Client: How does a nanobody grip a surface where acidic side chains lie among small polar groups and aromatic rings? That is the problem at this site on Immunity protein 42, from Gammaproteobacteria.

The target: MIFGNPYRFAIWTDYIPQWGESYKNGLFHLIINGNLYPHNIRTSTLSSDLLEITDNDCALISHPQNEDIFSLSTEHAFKELLNLAYPEPSQEDEYPEQTFDYIITSSNISESGGRFFAIADGKSLRIIGGVTERLVEDRSGNGNRWEYINKPFIEDITLSKKEVDIIMADVKKYAEAFLNE

The starting nanobody: EVQLVESGGGLVQPGGSLRLSCAASGFKHSSYAIGWFRQAPGQEREFVALIKSLSGSTDYSDSAKGRFTISRDNAKNTVYLQMNSLKPEDTGVYFCAAGHPGTRKGDPREYAYWGQGTQVTVSS

Predicted starting complex, target first:
Amino acid sequence: MIFGNPYRFAIWTDYIPQWGESYKNGLFHLIINGNLYPHNIRTSTLSSDLLEITDNDCALISHPQNEDIFSLSTEHAFKELLNLAYPEPSQEDEYPEQTFDYIITSSNISESGGRFFAIADGKSLRIIGGVTERLVEDRSGNGNRWEYINKPFIEDITLSKKEVDIIMADVKKYAEAFLNE
Amino acid sequence: EVQLVESGGGLVQPGGSLRLSCAASGFKHSSYAIGWFRQAPGQEREFVALIKSLSGSTDYSDSAKGRFTISRDNAKNTVYLQMNSLKPEDTGVYFCAAGHPGTRKGDPREYAYWGQGTQVTVSS
């Protein structure tokens, strides 16, 4: 099912029982300006992804207020939010303090290199993000590493808080119909 | 304030077993991911395992898969790492870390909170 307006903001999620018996597997995508996140069809563990995206601390639900960041250009707002959530380590601070307040994510999105945020001002919610990294095999063959994508495309859309709340309530109701079985 | 306290480290012979504990408290958020990382002298912190508080889903590094099991006890607010078939190369300081519930495995940038570590030594 698609919850919301796929030409603006929606969530596409479908339970597919044939994809597994131990976990509730299916499809999970954000749709922003007609684009899918993740971009490609991949198996979602819906008991993980739906619980994560509908959590009360998810920025789609908590509506974190920040008038200053809300007013910035797409590039500046995204850079600031990325630095708050995933600051670069330095020699003096290898594990710098983070804030999770603005994060929109689930395992399926983050494991596909997606970084998304929501920021509120008044009755409006700005959703901003894109795919900024890709997972590549380490040259040594001893695992994988994340590599930054050069000049990534960043989505930027503003909705009312009410529009988003309706979408998230419907997603939560859909998830409850089968995750509790 | 968030606190993570590791325990259960020690000296063990090759082929032996240990159970590490991570006692967690003080989270502002209702959900989180707990991971284990390890660090040998002169090395970077290496991902071992994670568990997500909402779903209970788990993930493992290639070196841990099949030998280590991460689990949780919600009543004690504690995460465990059961380590079996231990090898000398498993020697190091084991850190518990906590981050956003949508955390990518193996990426320390996903983890905002770290414990002080517990020493594990695998030696004859």

Consultant: We can compare variants, each against the best so far, the working design. Nothing here is measured: the structures are predicted, and each outcome reflects how a model scores the interface. Numbering is sequential along each chain, with no antibody scheme, and every swap is in the binder.

Client: Take G102D, D107P and E110A, in the CDR3 loop. Gly102's backbone hydrogen-bonds to target Ser110, Asp107 grazes target Arg115 and Trp146, and Glu110 rests on target Tyr86 while salt-bridging Arg115.

Consultant: The calculation strongly disfavors this set and gives no reliable pose. The lost salt bridge or a constrained backbone could be responsible, but the swaps cannot be separated.

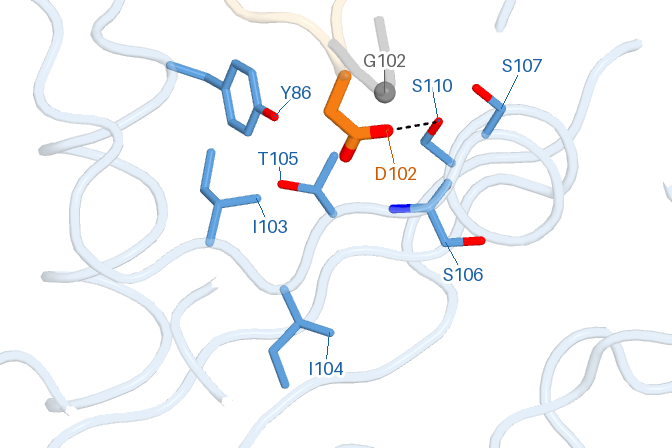
G102D near target Thr105, Ser106 and Ser110, with the old side chain gray, the new one orange and target residues blue. Each close-up shows one of several predicted models, with close polar atoms joined by dashes; the text goes by what most predictions agree on, which may be fewer bonds.

Client: What about H100F with P108L? His100 lies against target Phe100, Ile103 and Thr105, and Pro108 brushes target Tyr95.

Consultant: Predicted binding is about unchanged, so the start stays. The new ring keeps target Phe100 and Ile103, suggesting that either ring can serve, while Leu108 finds no lasting partner.

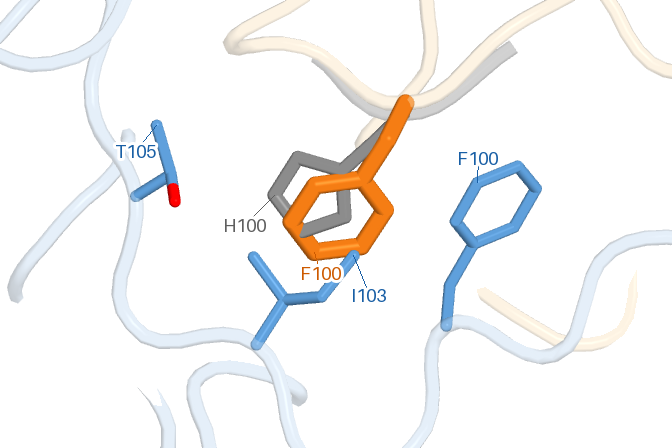
H100F beside target Phe100, Ile103 and Thr105.

Client: And P101N with R104L? Pro101 skims target Glu52 and Ser107. Arg104 lies along target Ser110, Glu111 and Trp146, salt-bridging Glu133 close to the like-charged Arg115.

Consultant: This pair is less likely to bind, by the model. Asn101 hydrogen-bonds to target Glu52, and Leu104 keeps target Ser110 and Trp146. However, the salt bridge goes, as does binder Lys105's backbone bond to target Glu111, and those losses probably outweigh the gain.

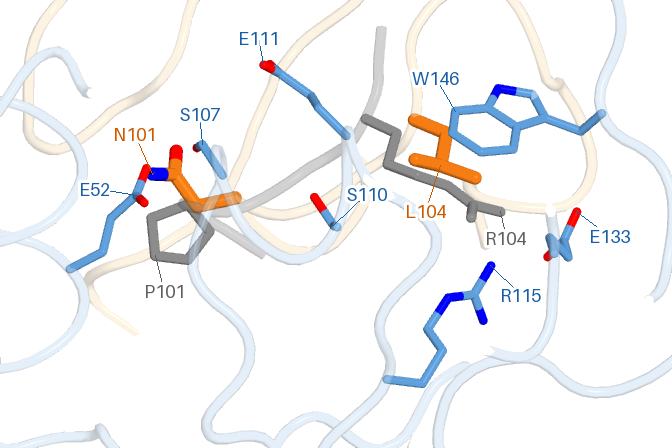
R104L and P101N with target Glu52, Glu133 and Trp146.

Client: Suppose R104L comes with S31K and D107K instead? Ser31, in CDR1, hydrogen-bonds to target Asp55.

Consultant: That is far inferior by the score, with no dependable pose. Besides the missing arginine, a lysine near target Arg115 might add repulsion.

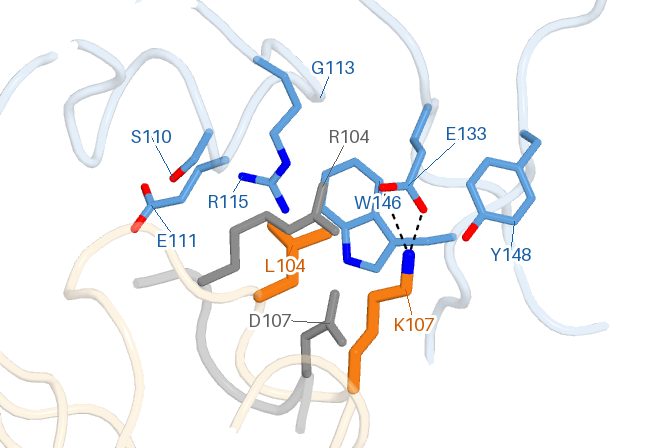
R104L and D107K near target Arg115, Glu133 and Trp146.

Client: How do R104K and E110F fare? The old residues form the salt bridges to target Glu133 and Arg115, respectively.

Consultant: They are predicted to impair binding severely, and the nanobody's placement becomes uncertain. Keeping a positive charge at binder position 104 is apparently insufficient when Glu110 also goes.

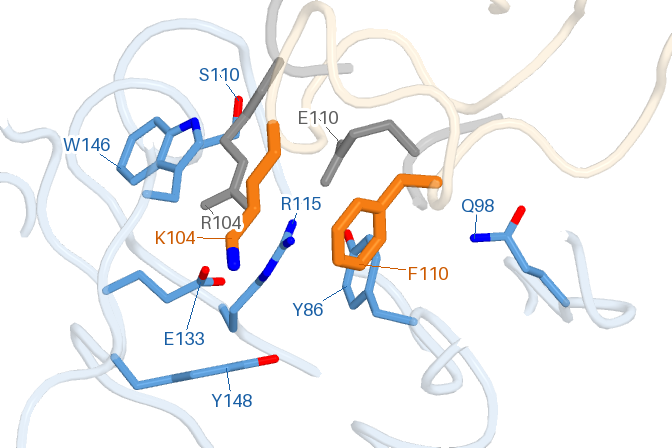
R104K and E110F, laid onto the earlier design's pose, near target Tyr86, Arg115 and Glu133.

Client: And R104N alone, replacing the arginine that spans target Trp146 and Glu133?

Consultant: It is much less likely to bind, by the model, and no trustworthy pose emerges. This round isolates Arg104: a short, neutral amide presumably supplies neither its reach nor its charge.

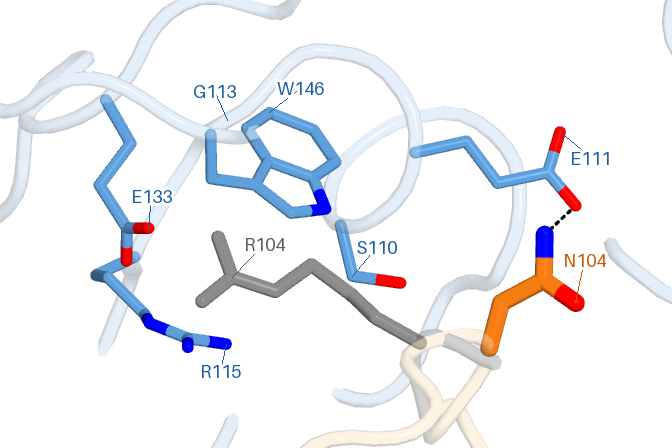
R104N near target Glu111, Glu133 and Trp146.

Client: What of R109N? Arg109 salt-bridges target Glu133, hydrogen-bonds to target Tyr148 and sits near target Arg115, while its backbone bonds to target Gln98.

Consultant: The calculation favors it, and it enters the working design. Asn109 keeps only the backbone bond, but elsewhere binder His100 gains a hydrogen bond to target Tyr86, and binder Pro101 meets target Thr105. Relieving repulsion from Arg115 may be worth more than this salt bridge.

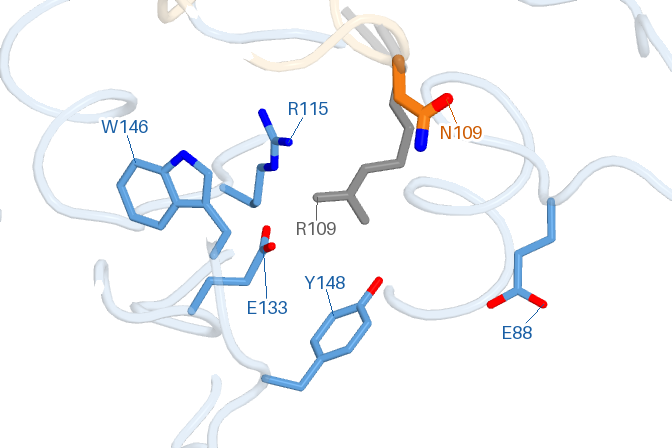
R109N near target Arg115, Glu133 and Tyr148.

Client: Next, G102S and T103A? Gly102 has its backbone bond to target Ser110, and Thr103 only brushes target Ser107 and Ser110.

Consultant: The pair is inferior by the score. Ser102 keeps that bond and adds contact with target Thr105 and Ser106, while Ala103 has no steady partner. Binder Ser31 loses its bond to target Asp55, but the contacts do not clearly explain the decline.

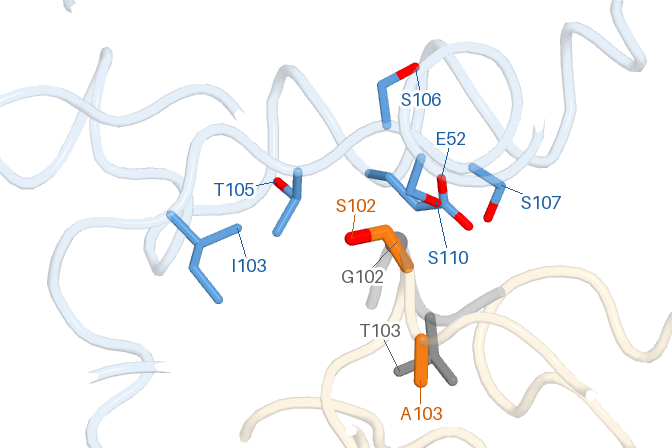
G102S and T103A beside target Thr105, Ser106 and Ser110.

Client: Consider H100Y with E110V. His100 now bonds to target Tyr86 and touches target Phe100 and Ile103; Glu110 still pairs with target Arg115.

Consultant: The model makes binding far less likely. Tyr100 keeps the packing but not the hydrogen bond, Val110 offers only a backbone bond to target Gln98, and the pose shifts. Losing the charge pair is a plausible cause.

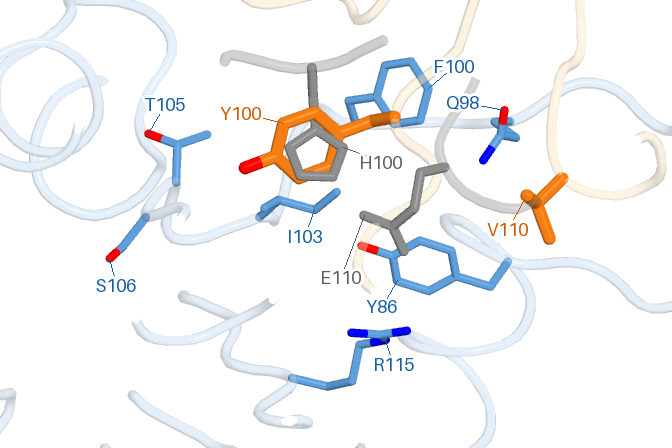
H100Y and E110V with target Tyr86, Phe100 and Arg115.

Client: What if G102S, beside target Ser110, comes with D107V? Asp107 makes only glancing contact with target Arg115.

Consultant: This is predicted to improve binding, and both swaps carry forward. Ser102 again nestles against target Thr105 and Ser106, now also hydrogen-bonding to Thr105's backbone, and Val107 grazes target Trp146. The added bond may help, though neither swap earns the credit alone.

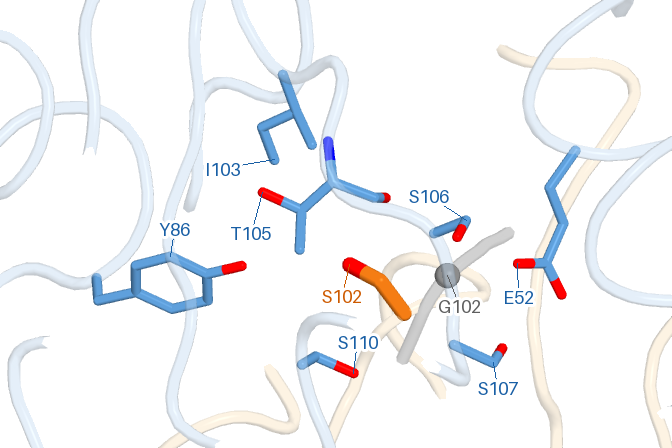
G102S among target Thr105, Ser106 and Ser110.

Client: How about R104Y, putting a ring where arginine meets target Trp146 and Glu133?

Consultant: It is heavily disfavored by the calculation, leaving no credible pose. Tyrosine is bulky and uncharged, so it probably cannot reproduce arginine's fit or its salt bridge.

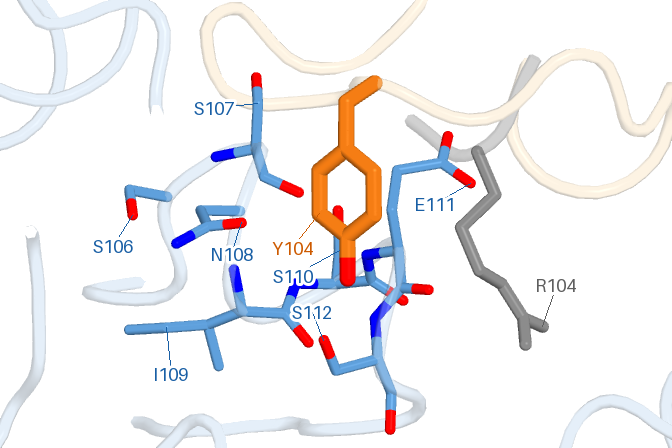
R104Y, laid onto the earlier design's pose, near target Ser107, Ser110 and Glu111.

Client: And H29R in CDR1? His29 hydrogen-bonds to target Asp57 and leans on both it and target Phe100.

Consultant: The two are about level by the score, so His29 stays. Arg29 touches the same residues without forming a salt bridge, which may be why the added charge brings nothing.

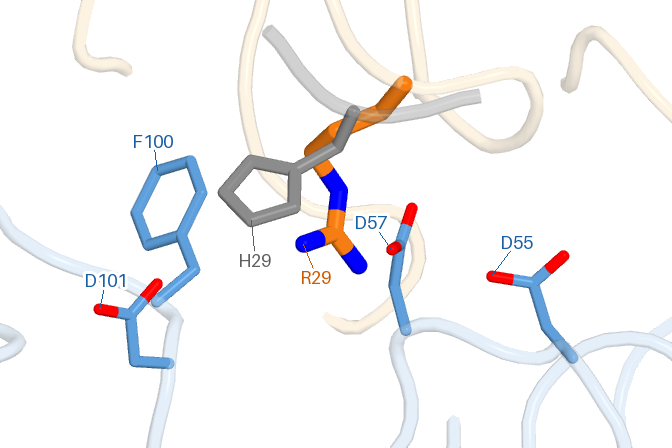
H29R beside target Asp57 and Phe100.

Client: What happens with H100Y, P101F and S102G? His100 touches target Phe100 and Ile103. Pro101 meets target Glu52 and Ser107, and Ser102 engages target Thr105, Ser106 and Ser110.

Consultant: The trio is superior by the score and becomes the working design. Phe101 settles among target Glu52, Cys58, Ile103, Ile104, Thr105 and Ser106. Tyr100 rests on target Phe100, and Gly102 retains only light contacts. The phenylalanine probably fills a partly nonpolar pocket, perhaps with glycine making room, but no swap is isolated.

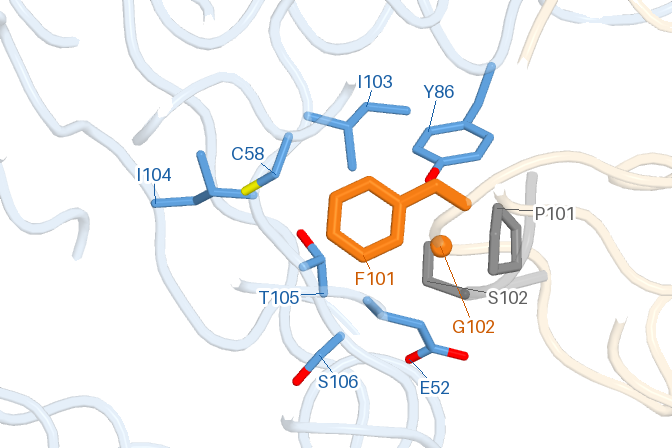
P101F and S102G among target Glu52, Cys58, Ile103 and Ile104.

Client: And T103A by itself? Thr103 just skims target Ser110 and Glu111.

Consultant: It is predicted to impair binding greatly. Ala103 still brushes Glu111, yet in CDR2, Ser57 and Thr58 lose target Tyr23 and Ser55 loses target Ser47. Local contacts do not explain this; threonine may support the shape of CDR3.

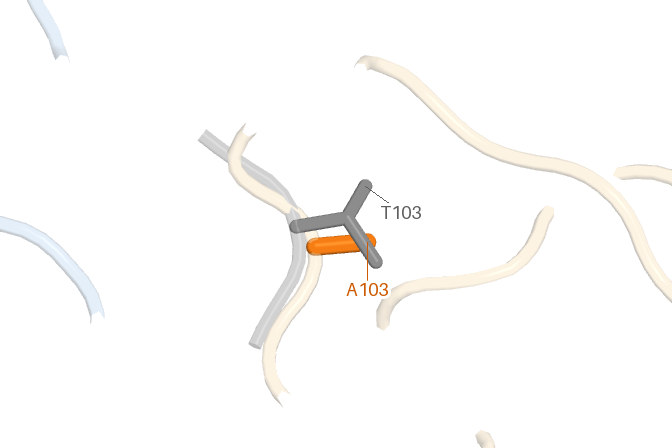
T103A, with no target residue close enough to be drawn.

Client: What about T58I with F101D? Thr58 hydrogen-bonds to target Tyr23, and Phe101 occupies the pocket beside target Glu52.

Consultant: The calculation disfavors them sharply. Ile58 has no stable contact, and Asp101 trades the ring's packing for a negative charge near Glu52. Repulsion, an emptied pocket and the missing hydroxyl could all contribute.

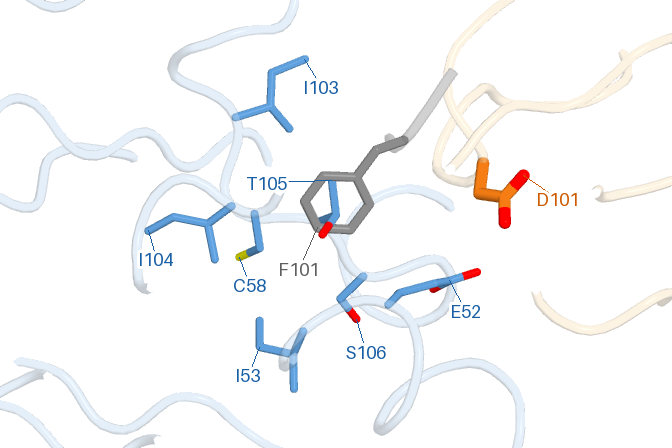
F101D near target Glu52, Cys58 and Ile103.

Client: And L54K, S55G and R104K? In CDR2, Leu54 covers target Leu51 and Asp55, while Ser55 touches target Ser47 and bonds to target Ser48. Arg104 still bridges to target Glu133.

Consultant: This variant is far less likely to bind, by the model. Lys54 keeps Leu51 and salt-bridges Asp55, Gly55 loses the Ser48 bond, and Lys104 keeps the Glu133 bridge but loses contact with target Glu111. Charge pairing seemingly cannot replace the original fit, though the blame cannot be divided.

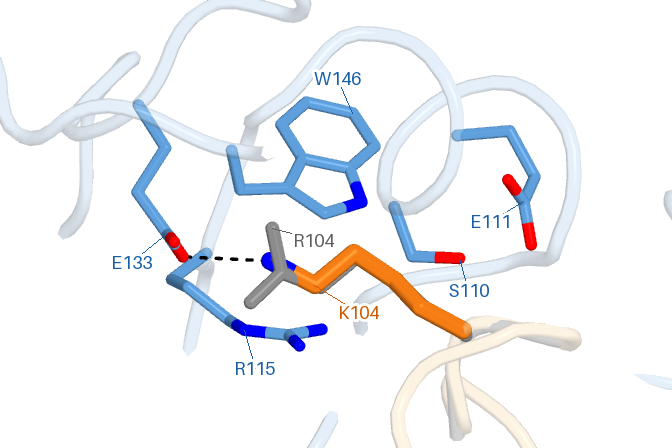
R104K beside target Glu111, Glu133 and Trp146.

Client: Which design comes out best overall?

Consultant: The one carrying H100Y, P101F, D107V and R109N. It is far superior to the start by the score, with a confidently predicted interface.

Its sequence: EVQLVESGGGLVQPGGSLRLSCAASGFKHSSYAIGWFRQAPGQEREFVALIKSLSGSTDYSDSAKGRFTISRDNAKNTVYLQMNSLKPEDTGVYFCAAGYFGTRKGVPNEYAYWGQGTQVTVSS

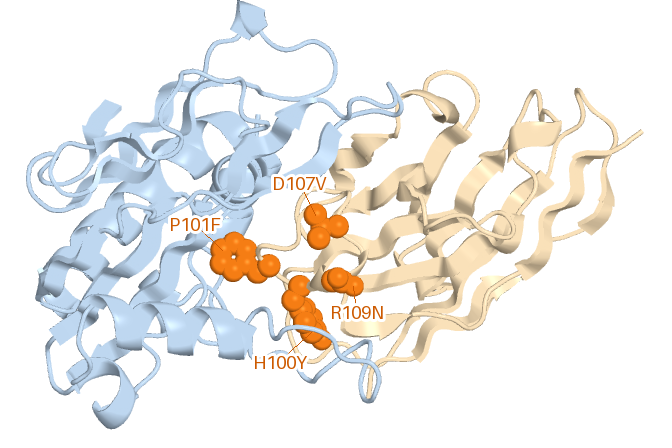
The whole final complex, target pale blue and binder pale orange, with side chains that differ from the start as orange spheres.

Client: So what does this target want from a binder?

Consultant: The predictions favor a CDR3 that combines rings with well-placed charges: phenylalanine at 101 in the pocket by target Cys58 and Ile103, an aromatic at 100 against target Phe100, Arg104 reaching target Trp146 and Glu133, and Glu110 facing target Arg115. The case for Glu110 rests on combined swaps. They also favor neutral asparagine over arginine at 109, a small residue at 102, and Thr103 despite its sparse contacts. Around that core, binder Leu54 covers target Leu51, and the hydroxyls of binder Ser30, Ser55, Ser57 and Thr58 supply hydrogen bonds.

They argue against replacing Arg104 or Thr103. Less directly, they also warn against removing Glu110, putting an acid beside target Glu52, or crowding more positive charge around target Arg115.